The starting design is a 92-residue helical minibinder set against a DUF3558 domain-containing protein from Actinomycetes. Every structure and binding outcome described here is computed, not measured.

Target sequence: MSSWKRAMLAAVSGVALLGALGCSPSGSGDTSDSPSATQASGGKSLESLDPCTMLSEAELKSFGLELPGEPTEDLPWSPGCYYEGDPITLTLFKDTRNTVSSNAEKSTWAEFERLQVNGRSGARTITKGATQARICNVMFDAGDGLIQVQATESRLPESVDECAKALEIAKKVEPNVPEPA

Starting sequence: ERFKMREFRKKYKNLSKNPTTKELGEAMLMAVKEAKGKGDYYAIMFLREFLPRPEIFDDEQFDLVVEAVDYLDEGNIEKVIEIAEKVIKANQ

The predicted pose of the binder on its target:
């Protein structure tokens, strides 16, 4: 089974977008001195992002999620924030080593479907074995890595579309995280 | 009834970060024990703690977790116990 990984996926997914610094053609503030305007350098890394700040309290509560979030760090390059809730539990991860394209090459997926999250390159994914566990991910490129939204049904055998919830939440997260480099 | 993932994360926190293959076998036995009286699905929910981050496993460890979940989905708890015990013995 493990012999299935492989075939390289030529990674031309990188979008070089530098030069956002002082785009004066539109004539609006080329002096992007507000905190949210720091993406001009394209070097804004996910490293400084706290996964527990990617959604507001109101947004979390609207999905039935309980506060506070609990930081997780099972993988050093992909810390997250866990929220217990009803009808789902949620974990929001950042990942500083992988992009949507590099994840497409992994053999651990039972499902990997490309999609867009507010125009960003993304995917809806289910890990092998996780269909029975009612776990669905939506990921999208951010900074030099990605954000992964993992939704799990918390009331079983209740029927909740955890993939639809993951996508809905991903669209709320997307404006709050660095642009893809 | 709601599954209390936070309580399980706290109880098994060290196992989810970098388990050995022996520890994984022990976690499979714990999953069966925690599910007792609650149904096979409850054991699947416990083992899913390891599935979301497959990168913490080598290929053999990941395949063991997937196999255990598949047997639980089939209602074959005895096979999960057999696998876990074999794995524990082989790694002594």
């Amino acid at each position: 089974m493990s012999s299935w990984k492989r075939a390289m996926l030529a990674a031309v997914s990188g979008v070089a977008l530098l030069g956002a610094l002082g785009c004066s053609p539109s004539g609006s503030g080329d002096t992007s001195d507000s905190p949210s305007a720091t993406q001009a350098s394209g070097g804004k890394s996910l490293e400084s992002l706290d996964p527990c700040t990617m959604l507001s309290e109101a947004e979390l509560k609207s999905f039935g999620l309980e506060l506070p979030g609990e930081p997780t760090e099972d993988l050093p390059w992909s810390p997250g924030c866990y929220y217990e809730g009803d009808p789902i539990t949620l974990t929001l991860f950042k990942d500083t080593r992988n992009t949507v394209s590099s994840n497409a090459e992994k053999s651990t997926w039972a499902e990997f479907e490309r999609l867009q999250v507010n125009g960003r390159s993304g995917a809806r994914t289910i890990t092998k074995g996780a269909t029975q566990a009612r776990i669905c991910n939506v990921m999208f490129d951010a900074g030099d890595g990605l954000i992964q939204v993992q939704a799990t049904e918390s009331r079983l055998p209740e029927s909740v579309d955890e993939c639809a919830k993951a996508l809905e939440i991903a669209k709320k997260v997307e404006p709050n995280v660095p642009e893809p480099a | 009834e709601r599954f209390k993932m936070r309580e399980f994360r706290k109880k098994y926190k060290n196992l989810s970060k970098n388990p050995t293959t022996k520890e994984l076998g022990e976690a499979m036995l714990m999953a069966v024990k925690e599910a007792k009286g609650k149904g096979d699905y409850y054991a699947i929910m416990f083992l899913r703690e390891f599935l979301p981050r497959p990168e913490i496993f080598d290929d053999e460890q990941f395949d063991l977790v997937v196999e255990a979940v598949d047997y639980l989905d089939e209602g074959n708890i005895e096979k999960v116990i057999e696998i876990a015990e074999k794995v524990i013995k082989a790694n002594q």

Near the binder's N-terminus, R2 and R6 form salt bridges with an acidic patch made of target E66, E70 and E84, while F3 pairs its backbone with that of target S154. Binder helix 3 lays I44 and R48 around target A133. In the following loop, R53, E55 and I56 gather around target L75, with R53 hydrogen bonding to target S78 and E55 pairing with target K106. Helix 4, from F62 to D73, lies along target T108, T127–G129 and Q132.

## Design 1: I56→F

With I56→F, predicted affinity falls steeply. The loop isoleucine rests against target L75, whereas the variant cannot be placed reliably on the target. Both side chains are hydrophobic, so the ring's size or shape is the likely problem.

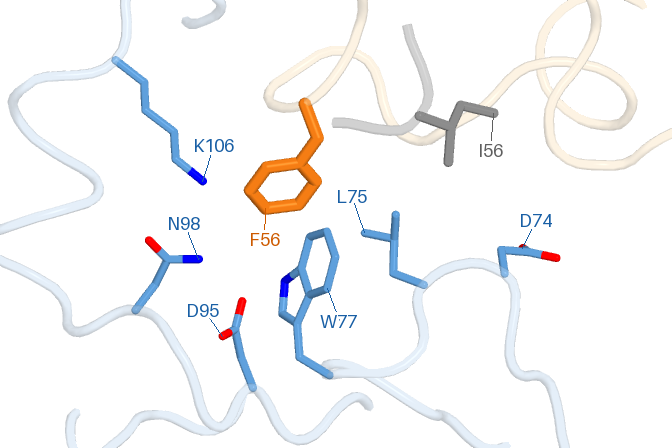
I56→F overlaid on the earlier pose near target D74 and L75, with the old side chain gray, the new one orange and target residues blue. These views use one predicted model apiece and draw its polar contacts as dashes; the discussion ignores those that don't recur across predictions.

## Design 2: V69→S

V69→S leaves predicted affinity about level. On helix 4, valine touches target G129 and Q132. Serine gives up Q132 but hydrogen bonds to the G129 backbone, which may be an even trade. The starting design remains the current lead.

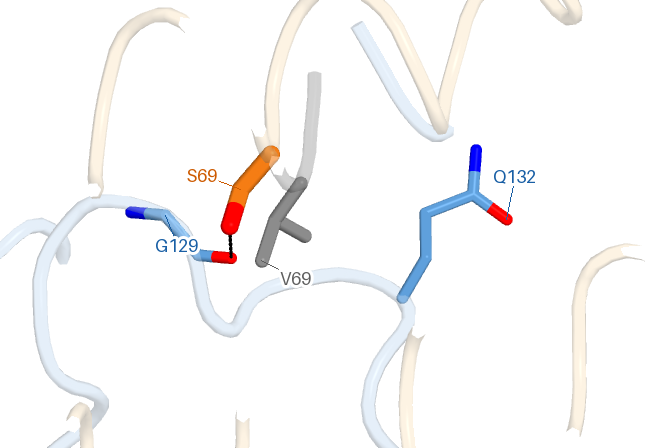
V69→S beside target G129 and Q132.

## Design 3: Y41→G

Y41→G makes little difference to predicted affinity. The helix 3 tyrosine lies against target R134 and L156, while glycine only grazes L156, and binder R2 loses contact with target S154. The ring appears to contribute little, and the replacement is not kept.

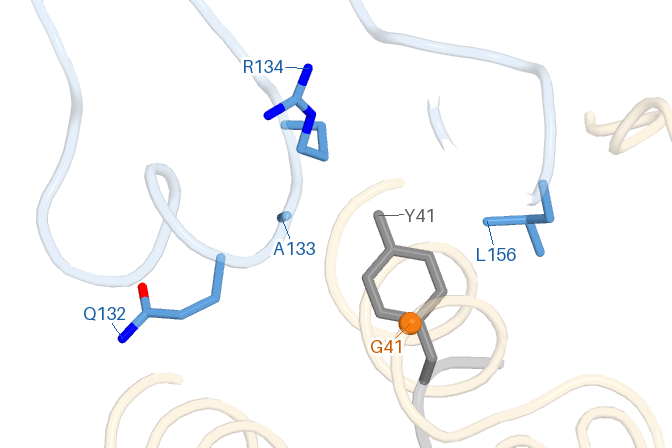
Y41→G near target R134 and L156.

## Design 4: P52→S/E55→D/V69→S/I83→L

P52→S/E55→D/V69→S/I83→L is expected to be a stronger binder and becomes the current lead. Where proline leans on target Q150, serine hydrogen bonds to it through the binder backbone. The shorter D55 preserves the contact with target L75 and the salt bridge to K106. S69 again bonds to target G129, and position 83 on helix 5 has no lasting target contact in either form.

Unlike proline, serine has a backbone NH to donate, which makes the Q150 bond a plausible contributor. No replacement can take the credit alone, however, and all four carry forward.

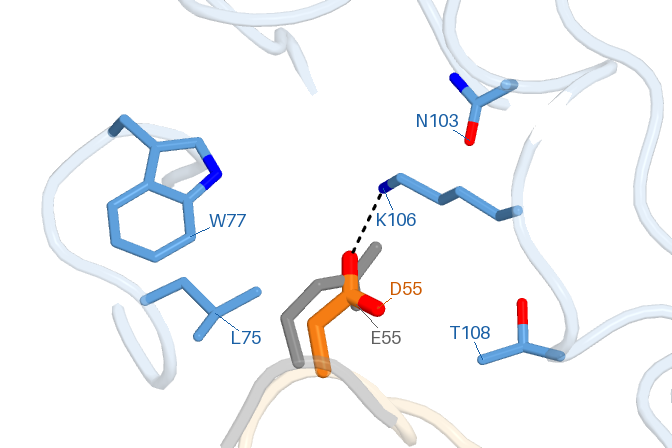
E55→D near target L75 and K106.

## Design 5: R2→N/Y12→M/E49→L/F62→S

Predicted affinity falls sharply with R2→N/Y12→M/E49→L/F62→S, and no dependable bound arrangement emerges. In the current lead, R2 forms a salt bridge with target E66, and F62 covers target T108, T127 and K128. Y12 and E49 have no consistent target partners. Losing the charge or the ring could be responsible, but the effects cannot be separated.

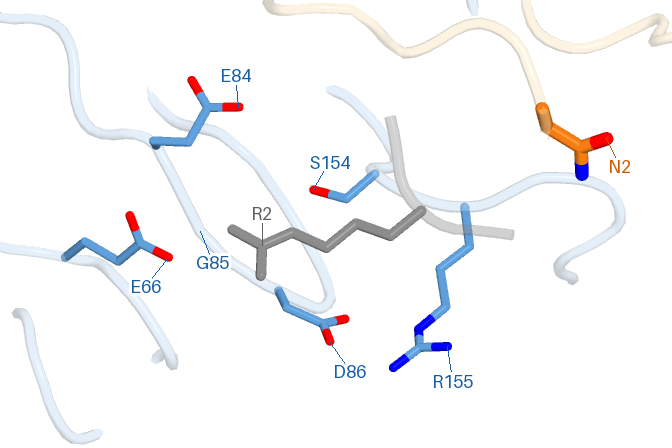
R2→N superimposed on the earlier pose, near target E66, E84 and G85.

## Design 6: R9→F

R9→F is expected to bind about as well as the current lead and is not kept. The helix 1 arginine touches target Y82, while phenylalanine finds no regular partner. Binder R2 gains a contact with target R155, and R6 no longer rests on target E84. The contact from position 9 seems dispensable.

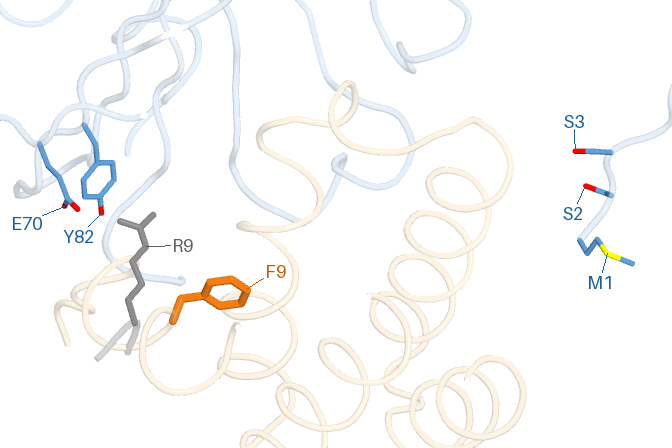
R9→F with target E70 and Y82.

## Design 7: M5→N/R9→L/L15→W/L51→K

M5→N/R9→L/L15→W/L51→K is expected to be a much weaker binder, and its position on the target is uncertain. Beforehand, the M5 backbone bonds to target E84, R9 meets target Y82, L51 sits on target G129 and A130, and L15 makes no stable contact. A charged lysine may suit that small, uncharged patch poorly, though any of the replacements could contribute.

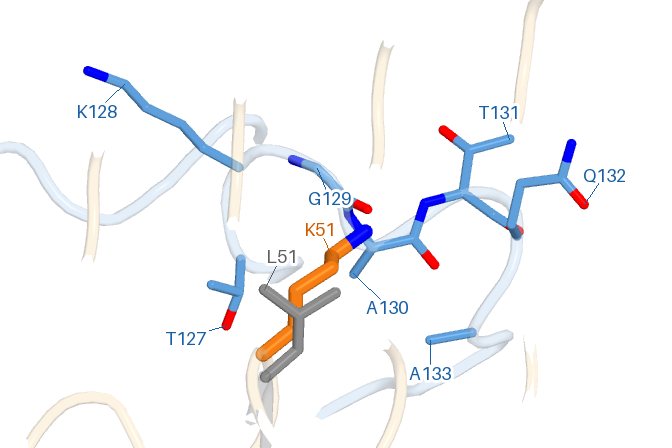
L51→K overlaid on the earlier pose, beside target T127, G129 and A130.

## Design 8: E1→D

Predicted affinity holds steady with E1→D, which is not adopted. The terminal glutamate shares a backbone hydrogen bond with target L156, while aspartate merely brushes target S154–L156. That bond apparently matters little.

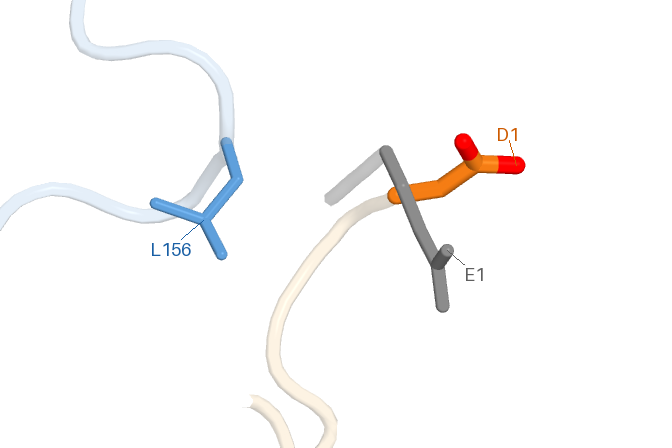
E1→D next to target L156.

## Design 9: F3→L

F3→L brings no appreciable change in predicted affinity, so F3 stays. Both residues touch target S154 and L156 and bond to the S154 backbone, although binder R2 loses its own S154 contact. An aromatic ring seems unnecessary here.

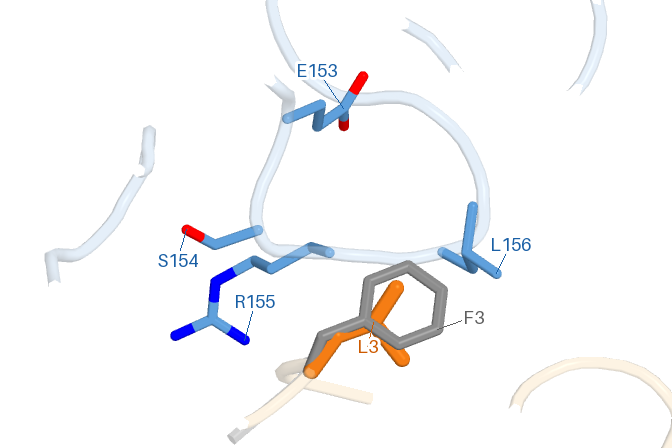
F3→L alongside target S154, R155 and L156.

## Design 10: L47→V

With L47→V, predicted affinity rises, and this design becomes the current lead. Leucine on helix 3 has no persistent target contact, yet the smaller valine settles against target A130 and A133. Its compact branching may fit these alanines more closely. Elsewhere, binder R2 gains a salt bridge to target E84, and L51 loses contact with target A130.

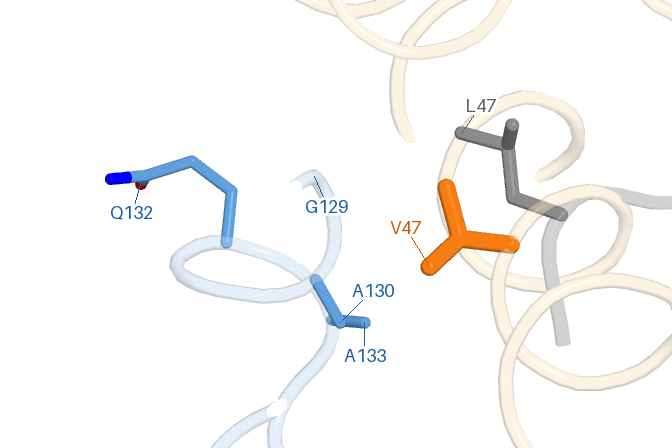
L47→V near target A130 and A133.

## Design 11: I56→H

I56→H is expected to give a far weaker binder. Histidine touches target D74 and L75 just as isoleucine does, but binder D55 loses L75 and I44 loses target A133, while R6 and L51 gain contacts. Together with the phenylalanine result, this suggests that a flat ring fits this loop position poorly.

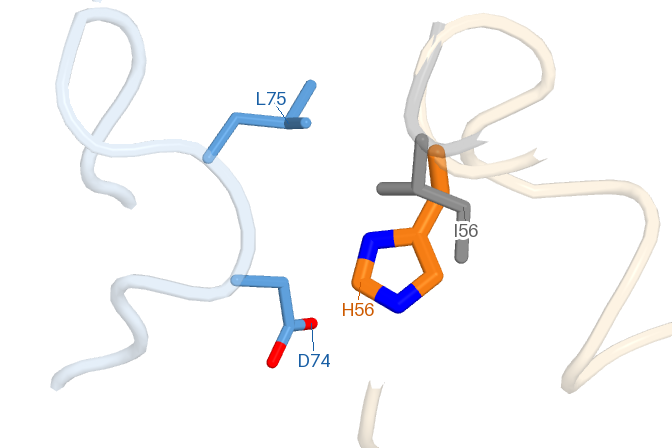
I56→H beside target D74 and L75.

## Design 12: R53→L

Predicted affinity falls with R53→L. Leucine still meets target D74 and F93 and adds L75, but it cannot make arginine's hydrogen bonds to the side chain and backbone of target S78. Their loss is the likely cost, although binder D55 also slips off L75 and F3 off target R155.

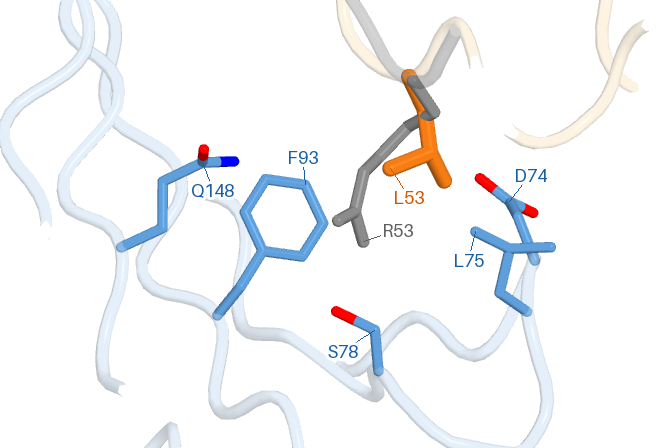
R53→L among target D74, L75, S78 and F93.

## Design 13: D55→F

D55→F causes a large fall in predicted affinity and leaves the binder without a well-defined placement. Aspartate touches target L75 and pairs with K106, despite lying near the like-charged target D95. Phenylalanine removes both charge interactions, and the salt bridge probably matters more than the repulsion.

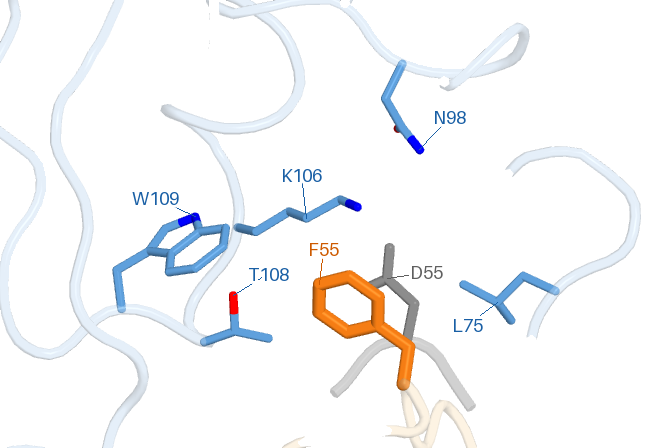
D55→F superimposed on the earlier pose, near target L75 and K106.

## Design 14: L51→W

L51→W is expected to be a much weaker binder. On helix 3, tryptophan keeps leucine's contacts with target T127 and G129 and adds A130. Binder R2, R6 and Y41 also gain contacts, but F3 no longer lies against target S154–L156. The bulky ring may shift how the binder sits, so added contacts need not mean a better fit.

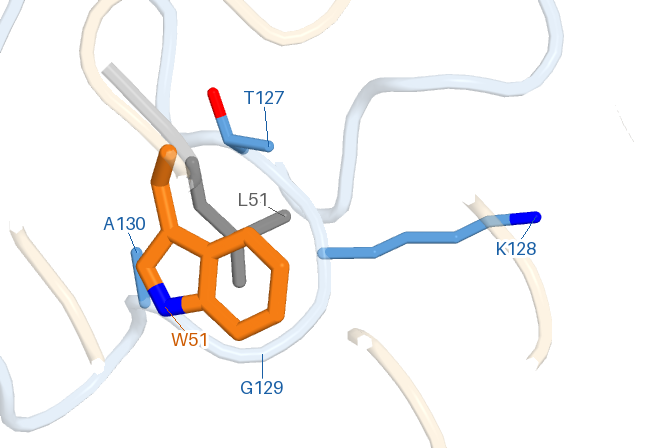
L51→W against target T127, G129 and A130.

## Design 15: D55→P

With D55→P, predicted affinity falls heavily, and the complex cannot be modelled with confidence. Proline may distort the loop, but the simplest explanation, shared with phenylalanine, is that it cannot form the salt bridge to target K106.

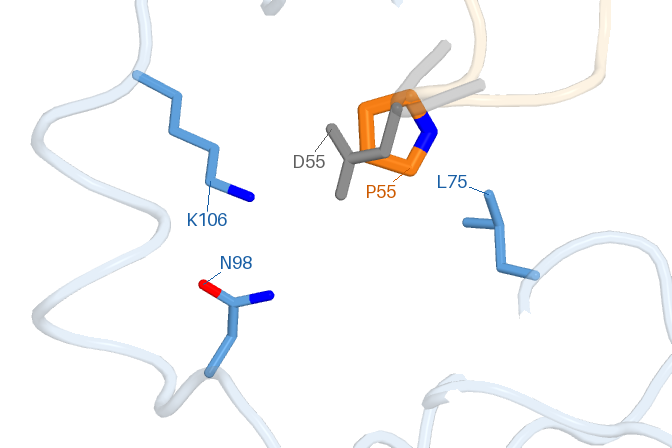
D55→P overlaid on the earlier pose, near target L75, N98 and K106.

## Design 16: R9→K/S52→A/R53→L/E78→D

R9→K/S52→A/R53→L/E78→D falls far below the current lead in predicted affinity. Position 9 still only skims target Y82, A52 retains the backbone bond to target Q150, and binder position 78 remains without a steady partner. L53 again lacks the bonds to target S78. Binder E1 and F3 also lose contacts along target S154–L156, while R2 and M5 gain others. The drop exceeds that of R53→L alone, so the remaining replacements probably add to it.

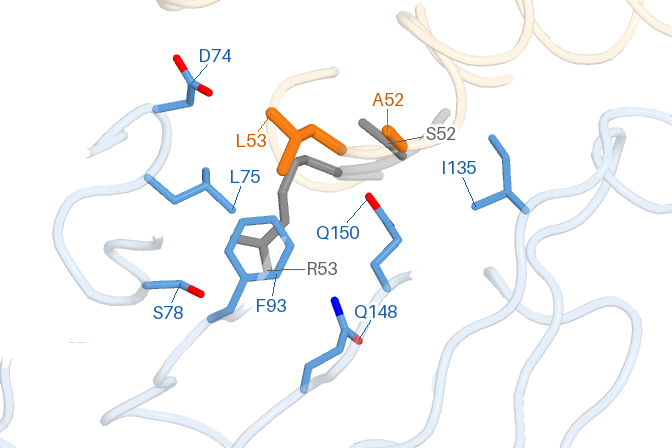
R53→L and S52→A near target S78, F93 and Q150.

## Design 17: F57→Y

Predicted affinity rises with F57→Y, and the replacement is kept. Neither loop residue contacts the target consistently, and binder R2 loses its salt bridge to target E84, so the contacts do not explain the gain.

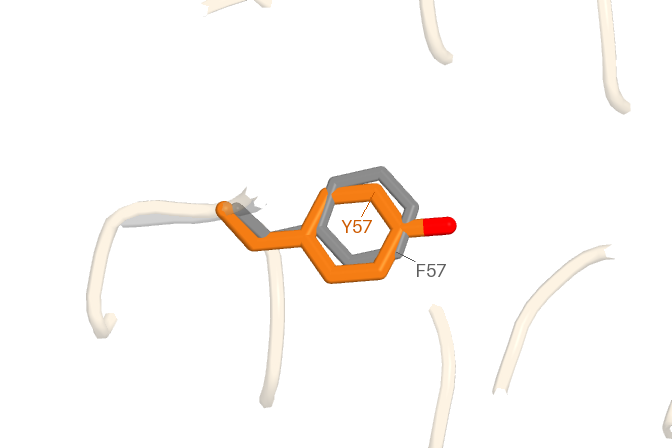
F57→Y, with no target residue close enough to be drawn.

## What the predictions favor

Design 17 is the best overall, carrying L47→V/P52→S/E55→D/F57→Y/V69→S/I83→L. It is expected to be a far stronger binder than the starting design, and its interface is modelled with confidence.

Final sequence: ERFKMREFRKKYKNLSKNPTTKELGEAMLMAVKEAKGKGDYYAIMFVREFLSRPDIYDDEQFDLVVEASDYLDEGNIEKVIELAEKVIKANQ

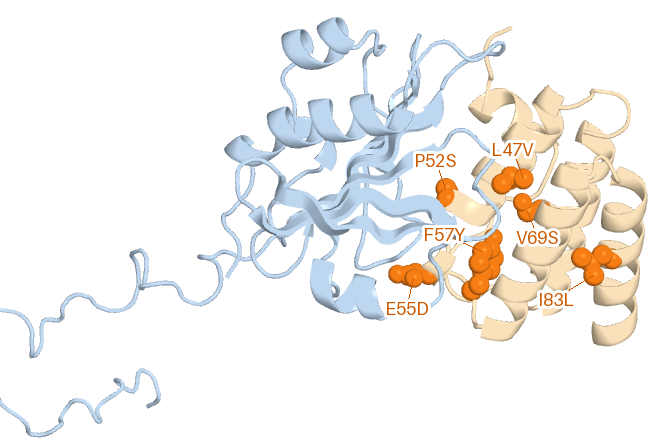
The final complex, with the target pale blue, the binder pale orange and side chains that differ from the start as orange spheres.

The predictions most clearly favor a binder loop matched to the surface around target L75: arginine at 53 to hydrogen bond with target S78, an acidic residue at 55 for target K106, and isoleucine at 56. On helix 3, they favor modest aliphatic side chains, V47 and L51, against target T127–A133. Serine at 52, with its backbone bond to target Q150, is supported only as part of a group, and tyrosine at 57 is favored for reasons that remain unclear.

Binder R2 and R6 at the acidic patch, R48 bonding to the target backbone and F62 over target T108 and T127 also carry the modelled interface, though none is tested alone. Binder positions 1, 3, 9, 41 and 69 tolerate the single replacements tried. The predictions argue against rings at 56, tryptophan at 51, and nonpolar side chains in place of the charged ones at 53 and 55.